Client: My target is the bacterial regulatory protein PhoP: MKKKVLVCDDEPHIAESVAYIVDSLGCECLTAVNGEEALQYARDELPEVLVLDVRMPKMDGYAVCAQLKSDVATAGIRIIMLTAFGQRRDEEASEAAGADEFMAKPFSPRRLRIRLGELLGVAERIR

The starting antibody Fv is: VH: EVQLVQSGAEVKKPGSSVKVSCKASGGILRVSPISWVRQAPGQGLEWMGVILPILDKTNYAQKFQGRVTITADESTSTAYMELSSLRSEDTAVYYCARLRNPDWTLGSWGQGTLVTVSS VL: NFMLTQPHSVSESPGKTVTISCTRSSGSIRRHGVQWYQQRPGSAPTTVIYEFRKRPSGVPDRFSGSIDSSSNSASLTISGLKTEDEADYYCQSGDNTVFYTVFGGGTKLTVL

Structure prediction before any mutation:
Amino acid sequence: MKKKVLVCDDEPHIAESVAYIVDSLGCECLTAVNGEEALQYARDELPEVLVLDVRMPKMDGYAVCAQLKSDVATAGIRIIMLTAFGQRRDEEASEAAGADEFMAKPFSPRRLRIRLGELLGVAERIR
Amino acid sequence: EVQLVQSGAEVKKPGSSVKVSCKASGGILRVSPISWVRQAPGQGLEWMGVILPILDKTNYAQKFQGRVTITADESTSTAYMELSSLRSEDTAVYYCARLRNPDWTLGSWGQGTLVTVSS
Amino acid sequence: NFMLTQPHSVSESPGKTVTISCTRSSGSIRRHGVQWYQQRPGSAPTTVIYEFRKRPSGVPDRFSGSIDSSSNSASLTISGLKTEDEADYYCQSGDNTVFYTVFGGGTKLTVL
Repeated sequence: MKKKVLVCDDEPHIAESVAYIVDSLGCECLTAVNGEEALQYARDELPEVLVLDVRMPKMDGYAVCAQLKSDVATAGIRIIMLTAFGQRRDEEASEAAGADEFMAKPFSPRRLRIRLGELLGVAERIR
Repeated sequence: EVQLVQSGAEVKKPGSSVKVSCKASGGILRVSPISWVRQAPGQGLEWMGVILPILDKTNYAQKFQGRVTITADESTSTAYMELSSLRSEDTAVYYCARLRNPDWTLGSWGQGTLVTVSS
Repeated sequence: NFMLTQPHSVSESPGKTVTISCTRSSGSIRRHGVQWYQQRPGSAPTTVIYEFRKRPSGVPDRFSGSIDSSSNSASLTISGLKTEDEADYYCQSGDNTVFYTVFGGGTKLTVL
């Protein structure tokens, strides 16, 4: 059974970048484009990791994170918040909301791959 | 690092109410679970309740259910605890504390607010 | 709902080791992390142990935590006791998913 990663970002380029990285780790990537979709997929699929954009209309990443971490069924999902560059307040808020990690956009694909590999417990092997 | 600064000491009569404030630094109150804990003179720590403002979600210890109301005002970065129908045994130091998700460590504590209930 | 029970007081000489127990009345002690707080007179409590055995930055390694599933308890152990360790100690366990937490009754540590 492949481990699952959910990415929630309404920017297709970001979602595609994350999906590519997840595939290179041998994992399945699911994509949500808003907070409501992210909650639904998280509950239905129970991914090991959620990569979650902070800034979204209506239901932002903080609310999604807080909701998942406050429900016993989903509290075990590891959450990486994608924050805005130079926004230290977003990083503090991500930690307070219960996020496991945060990373400023634009993110380094190499750094994200390393962090995902660590969270997923996947040994790095170049094929 | 979040700092919590509470309102000053109060003297209250039995039957009245008290509302203690807790101002959080850093503008992160919205996402911070804030708990209230009291300590009567010479007694232990007693949990009263918690609020998570972003979800508008509260819970209260059974002992205080019906007498305590915990709220938050994000525009002023301030949480509040109101205790009604005060009795002499409500004399205590009241603390606010920020809970760390998900382990619920009380990591940052306010300085405490002494509330004295006497006639 | 559950209770956490601690001894009322413990005492020991400087340089010695003391252990303070925290027994959970119902449900497994392992279900949620146990935190330990130190409170000196006139001050707010401070964390010395969280999640059973982890130390916050700045807490000396002579403070350690443990659990015993057979007695359904957690323990705080302080080795190399110093007079500055004289304080009240509280255990606490909570659950974010039900928005509930419990404190133990507290233990007065006297260093003689």

Where do they meet?

Consultant: At PhoP's helical stretches around Tyr62–Ser70 and Glu92–Ala97, and the adjoining loops. Antibody residues carry HC or LC for heavy or light chain, numbered sequentially along each; unprefixed residues are PhoP's. HC Ile28, HC Val31, HC Ile54 and HC Leu55 lie against the helices, HC Arg30 forms a salt bridge with Asp60, and LC CDR3 meets Lys69–Val72. All structures and binding changes here are computed predictions, not laboratory measurements.

Client: The first round is LC Thr97Ser. The threonine rests against Ser70, Asp71 and Val72. What happens?

Consultant: The predicted effect is negative. No reliable pose emerges, so it is only an inference that threonine's methyl group helps seat this loop.

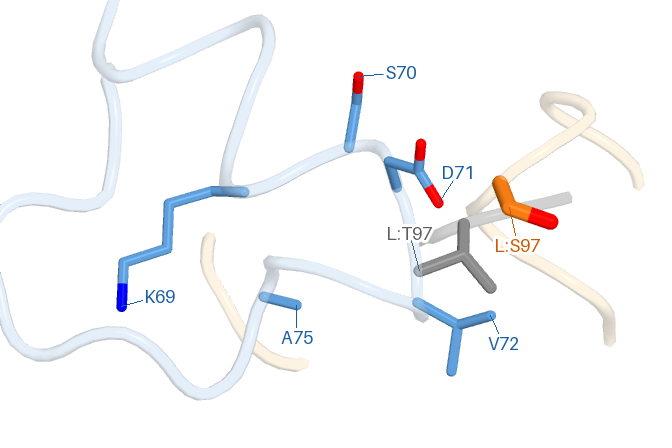
LC Thr97Ser near Lys69–Val72 and Ala75, with the old side chain gray, the new one orange and PhoP residues blue. Throughout, dashed lines are the polar contacts of just the one model drawn; the description keeps to bonds found in a majority of the models.

Client: And HC Arg98Ile, in CDR3, where arginine grazes Ala96?

Consultant: The predicted effect is neutral, and the edit is not kept. Isoleucine makes no lasting contact, suggesting that the arginine's touch contributes little.

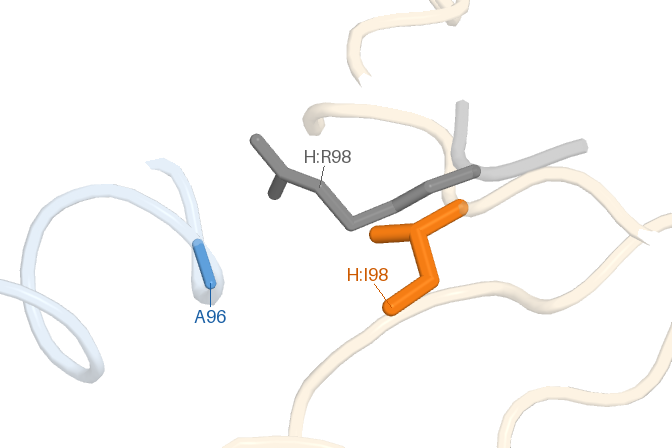
HC Arg98Ile beside PhoP's Ala96.

Client: What about HC Pro102Lys? That CDR3 proline has no stable contact with PhoP.

Consultant: Here the predicted effect is positive, making this the best design so far. Lysine lies against Gly98 and forms a salt bridge with Asp100. Its length and charge probably suit that acidic loop.

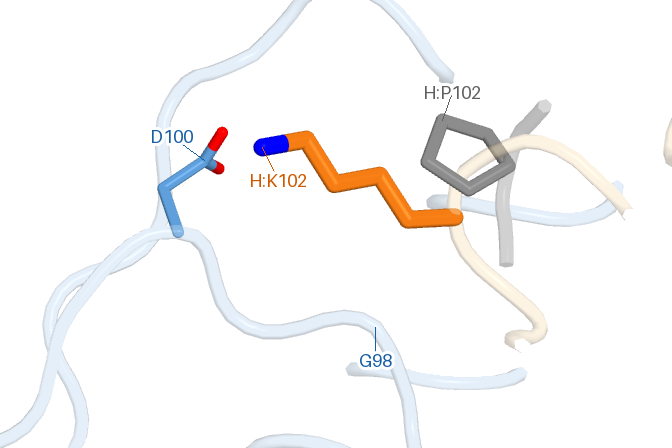
HC Pro102Lys with PhoP's Gly98 and Asp100.

Client: Next door is HC Asn101Tyr. Asparagine rests on Ala97 and hydrogen-bonds to its backbone, while its own backbone bonds to that of Ala96.

Consultant: That has a negative predicted effect. Tyrosine hydrogen-bonds to the backbones of Ala66 and Ser70 and touches Lys69, Ser70 and Ala97, while HC Arg100 gains a salt bridge with Glu95. Despite those contacts, the ring may be too bulky between the helices.

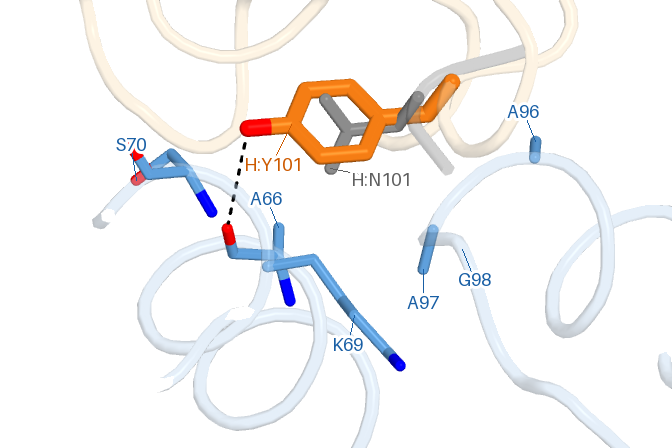
HC Asn101Tyr among PhoP's Ala66, Lys69, Ser70 and Ala96–Gly98.

Client: Suppose HC Asn101Tyr comes with HC Val31Lys and LC Phe99Asn. The asparagine holds Ala96 and Ala97, the valine touches Tyr62, Ala93 and Ala97, and the phenylalanine meets Ser70.

Consultant: The predicted effect is strongly negative, with no dependable pose. Placing a charge on a nonpolar patch and removing an aromatic contact could both cost something, but their shares cannot be separated.

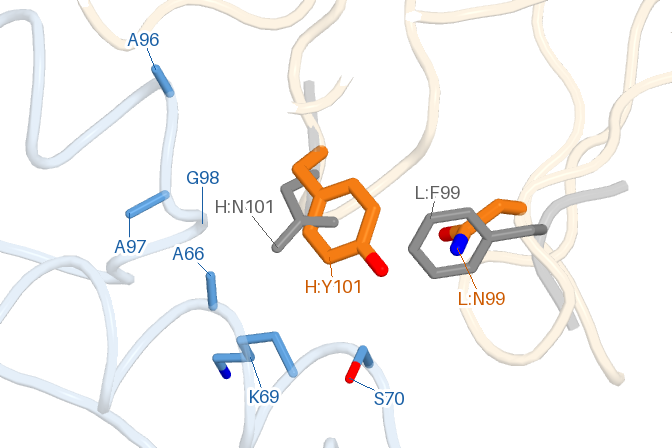
HC Asn101Tyr and LC Phe99Asn near PhoP's Ala66, Lys69, Ser70 and Ala97.

Client: How about HC Ser32Thr, HC Pro33Ala and HC Lys102Met together? The serine and proline, in CDR1, brush Ala96; the lysine engages Gly98 and Asp100.

Consultant: Together their predicted effect is negative. Threonine still brushes Ala96, alanine has no stable contact, and methionine only skims Ala66, Lys69, Ala96 and Ala97. HC Gly26 gains a backbone hydrogen bond to Arg89, while LC Thr97 loses its packing against Ser70 and Asp71. The missing salt bridge is a plausible cause, though not an isolated one.

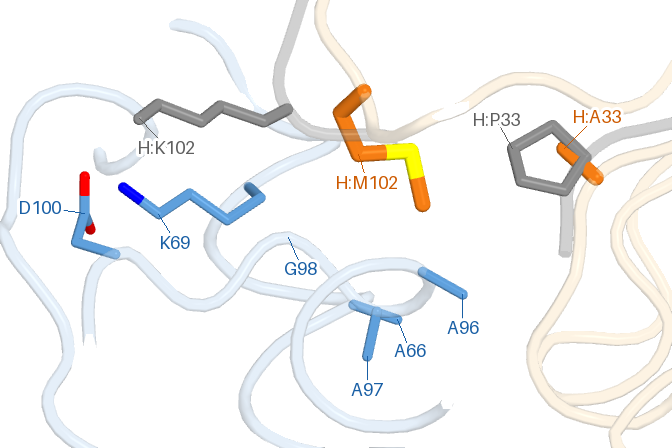
HC Lys102Met and HC Pro33Ala with PhoP's Ala66, Lys69, Ala96–Gly98 and Asp100.

Client: And HC Pro33Met alone, replacing that light touch on Ala96?

Consultant: The predicted effect is negative. Methionine finds no steady partner, and contacts vanish between HC Lys102 and Gly98, LC Asn96 and Lys69, and LC Thr97 and Ser70. Proline may hold a loop shape that the wider interface depends on.

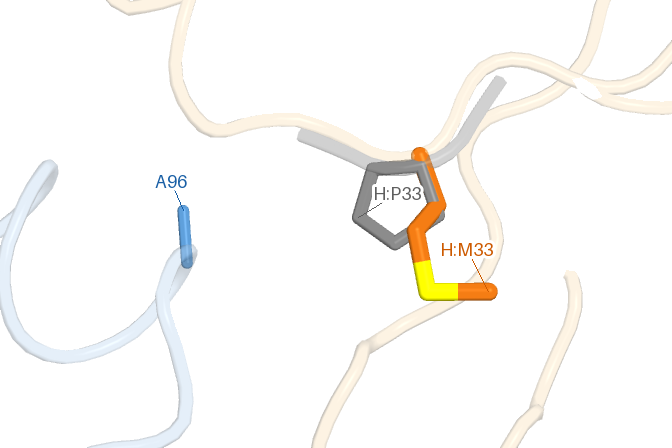
HC Pro33Met beside PhoP's Ala96.

Client: What does HC Ser32Phe do? The serine only just reaches Ala96.

Consultant: Its predicted effect is negative. Phenylalanine sits more fully against Ala96, so the contacts do not explain the result.

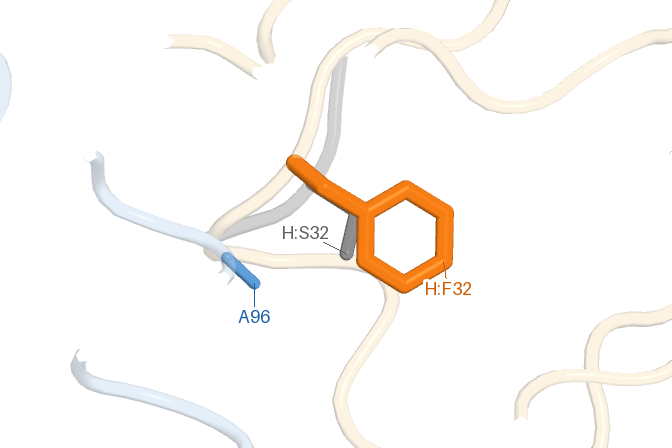
HC Ser32Phe beside PhoP's Ala96.

Client: In CDR2, HC Ile54Trp replaces a side chain lying on Tyr62 and Ala63.

Consultant: A large negative effect is predicted, and the complex has no trustworthy pose. Tryptophan is probably too big for a position so close to the helix.

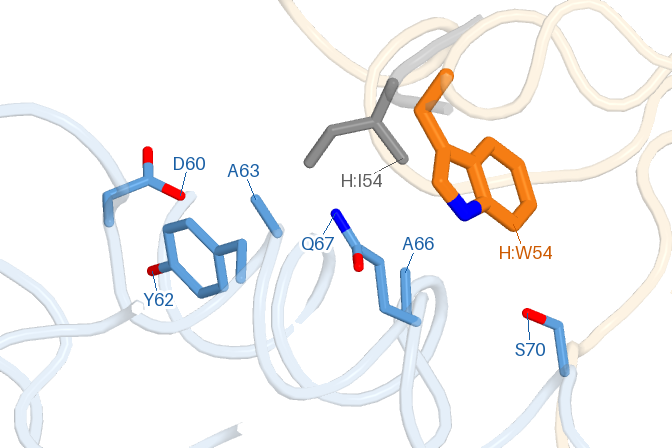
HC Ile54Trp with PhoP's Asp60, Tyr62, Ala63, Ala66 and Gln67.

Client: What about HC Asn101Leu? Again, the asparagine has hydrogen bonds to the Ala96 and Ala97 backbones.

Consultant: The predicted effect is strongly positive, and it joins HC Pro102Lys in the best design so far. Leucine nestles against Ala66, Lys69 and Ala97. HC Ile28 gains Ala96, and HC Trp104 gains Ser70 and a hydrogen bond to the Lys69 backbone. Meanwhile HC Val31 loses Ala93, HC Leu55 loses Ala66 and HC Lys102 loses Gly98. A medium-sized nonpolar side chain seems to fill this alanine-lined space better than polar asparagine or larger tyrosine.

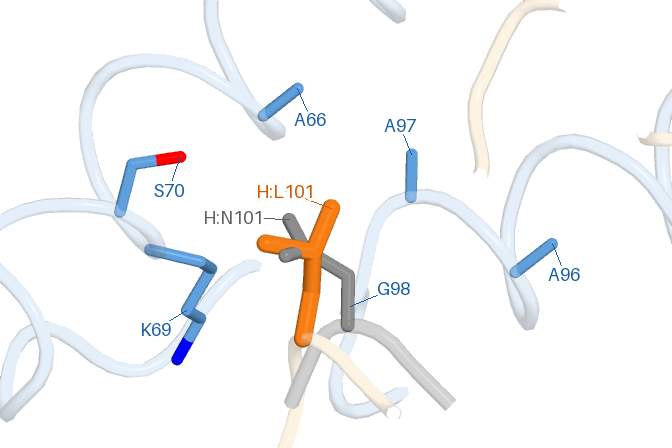
HC Asn101Leu among PhoP's Ala66, Lys69, Ser70 and Ala96–Gly98.

Client: The next round combines HC Trp104Tyr, HC Thr105Leu and LC Thr97Asn. The tryptophan bonds to the Lys69 backbone and covers Ser70–Val72, HC Thr105 has no regular partner, and LC Thr97 now just grazes Ser70 and Asp71.

Consultant: For this set, the predicted effect is strongly negative. Neither new HC residue keeps steady contact, and the asparagine merely brushes Ser70. Among other shifts, LC Asn96 loses its backbone bond with Val72, while HC Glu1 gains one to Glu92. Losing tryptophan's broad ring and hydrogen bond may matter, but any of the edits could contribute.

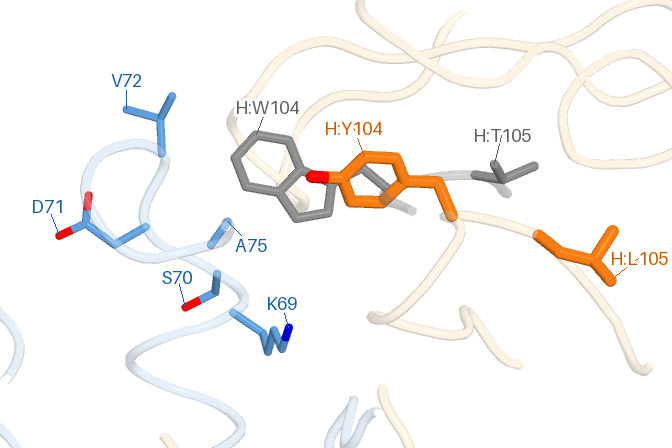
HC Trp104Tyr and HC Thr105Leu near PhoP's Lys69–Val72 and Ala75.

Client: And LC Val98Leu? This CDR3 valine sits against Ser70, and their backbones share a hydrogen bond.

Consultant: The predicted effect is negative, by a wide margin. Leucine holds neither contact. The HC contacts rearrange too, gaining at Ala66, Ala93 and Glu95 but losing at Ala96 and Ala97. Leucine branches farther from the backbone than valine, which may unsettle the loop's fit.

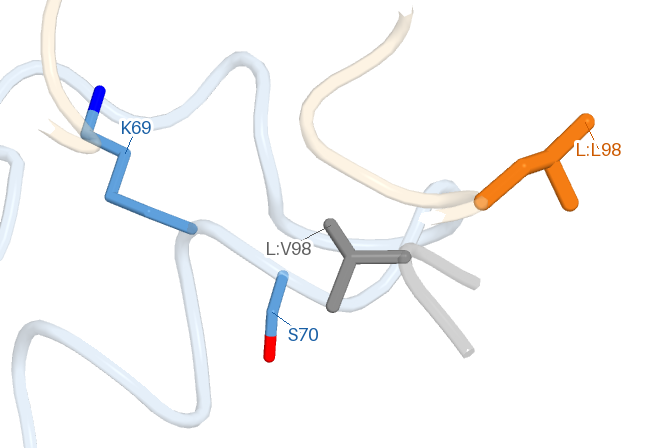
LC Val98Leu with PhoP's Lys69 and Ser70.

Client: How does HC Gly107Leu fare? That CDR3 glycine makes no consistent contact.

Consultant: It has a negative predicted effect. Leucine reaches Glu95, but the pose shifts, taking HC Ile28 off Ala96 and HC Val31 off Ala96 and Ala97. The added bulk may displace the antibody, and gains at Ala66 and Ala93 apparently do not compensate.

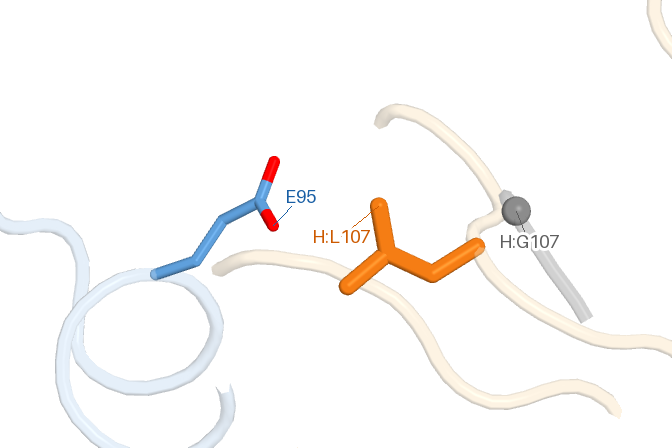
HC Gly107Leu near PhoP's Glu95, with the old binder laid onto the new pose.

Client: What of LC Val98Ile, at the valine that touches Ser70 and bonds to its backbone?

Consultant: Essentially no change is predicted, so valine stays. Isoleucine preserves both interactions. Like valine, it branches at the beta carbon, which suggests that shape is what this position needs.

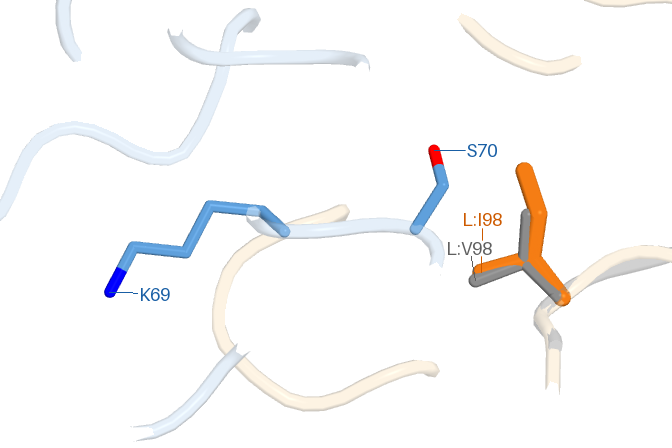
LC Val98Ile with PhoP's Lys69 and Ser70.

Client: And LC Pro56Ala in CDR2, with LC Gly94Val and LC Asp95Gly in CDR3? None of the old residues steadily touches PhoP.

Consultant: The predicted effect is positive, and all three are kept. Alanine has no stable contact, while the new valine and glycine lightly touch Val72. HC Leu55 gains Ala63, HC Leu101 gains Ser70 and HC Lys102 regains Gly98, although HC Trp104 stops resting on Ser70 and Asp71, and LC Asn96 on Val72. The loops may settle more favorably, but no single edit can take the credit.

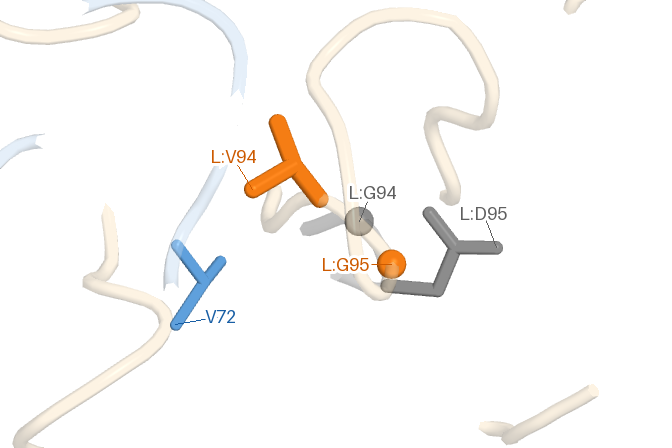
LC Asp95Gly and LC Gly94Val beside PhoP's Val72.

Client: Which design is best overall?

Consultant: The one carrying HC Asn101Leu, HC Pro102Lys, LC Pro56Ala, LC Gly94Val and LC Asp95Gly. Its interface is modelled with confidence, and its predicted binding is far better than the start's: VH: EVQLVQSGAEVKKPGSSVKVSCKASGGILRVSPISWVRQAPGQGLEWMGVILPILDKTNYAQKFQGRVTITADESTSTAYMELSSLRSEDTAVYYCARLRLKDWTLGSWGQGTLVTVSS VL: NFMLTQPHSVSESPGKTVTISCTRSSGSIRRHGVQWYQQRPGSAPTTVIYEFRKRASGVPDRFSGSIDSSSNSASLTISGLKTEDEADYYCQSVGNTVFYTVFGGGTKLTVL

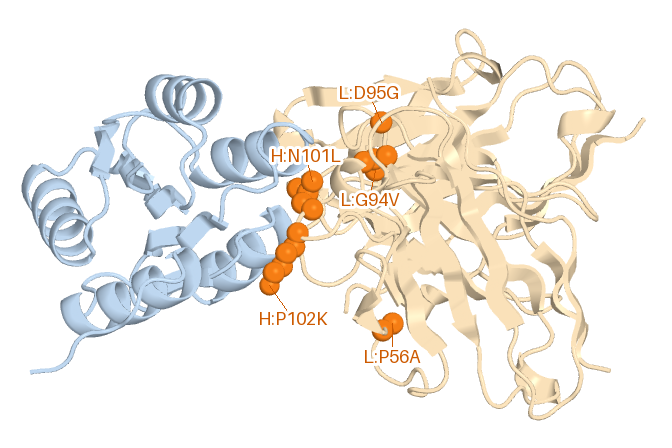
The whole final complex, with PhoP pale blue, the antibody pale orange and side chains that differ from the start as orange spheres.

Client: So what does PhoP want from a binder?

Consultant: The predictions favor moderately sized nonpolar side chains on its alanine-rich helices: leucine at HC 101 spanning Ala66, Lys69 and Ala97, and isoleucine at HC 54 on Tyr62 and Ala63, alongside HC Ile28, HC Val31 and HC Leu55. Positive charges suit the neighboring acidic loops. HC Arg30 pairs with Asp60, and lysine is favored at HC 102, although its Asp100 salt bridge is absent from the final model.

Along Lys69–Val72, they favor threonine at LC 97, a beta-branched residue at LC 98 with its backbone bonded to Ser70, and probably tryptophan at HC 104. They disfavor large aromatics at HC 32, HC 54 and HC 101, replacing HC Pro33, and added bulk at HC 107. At this site, a snug fit appears to matter more to predicted binding than extra contacts do.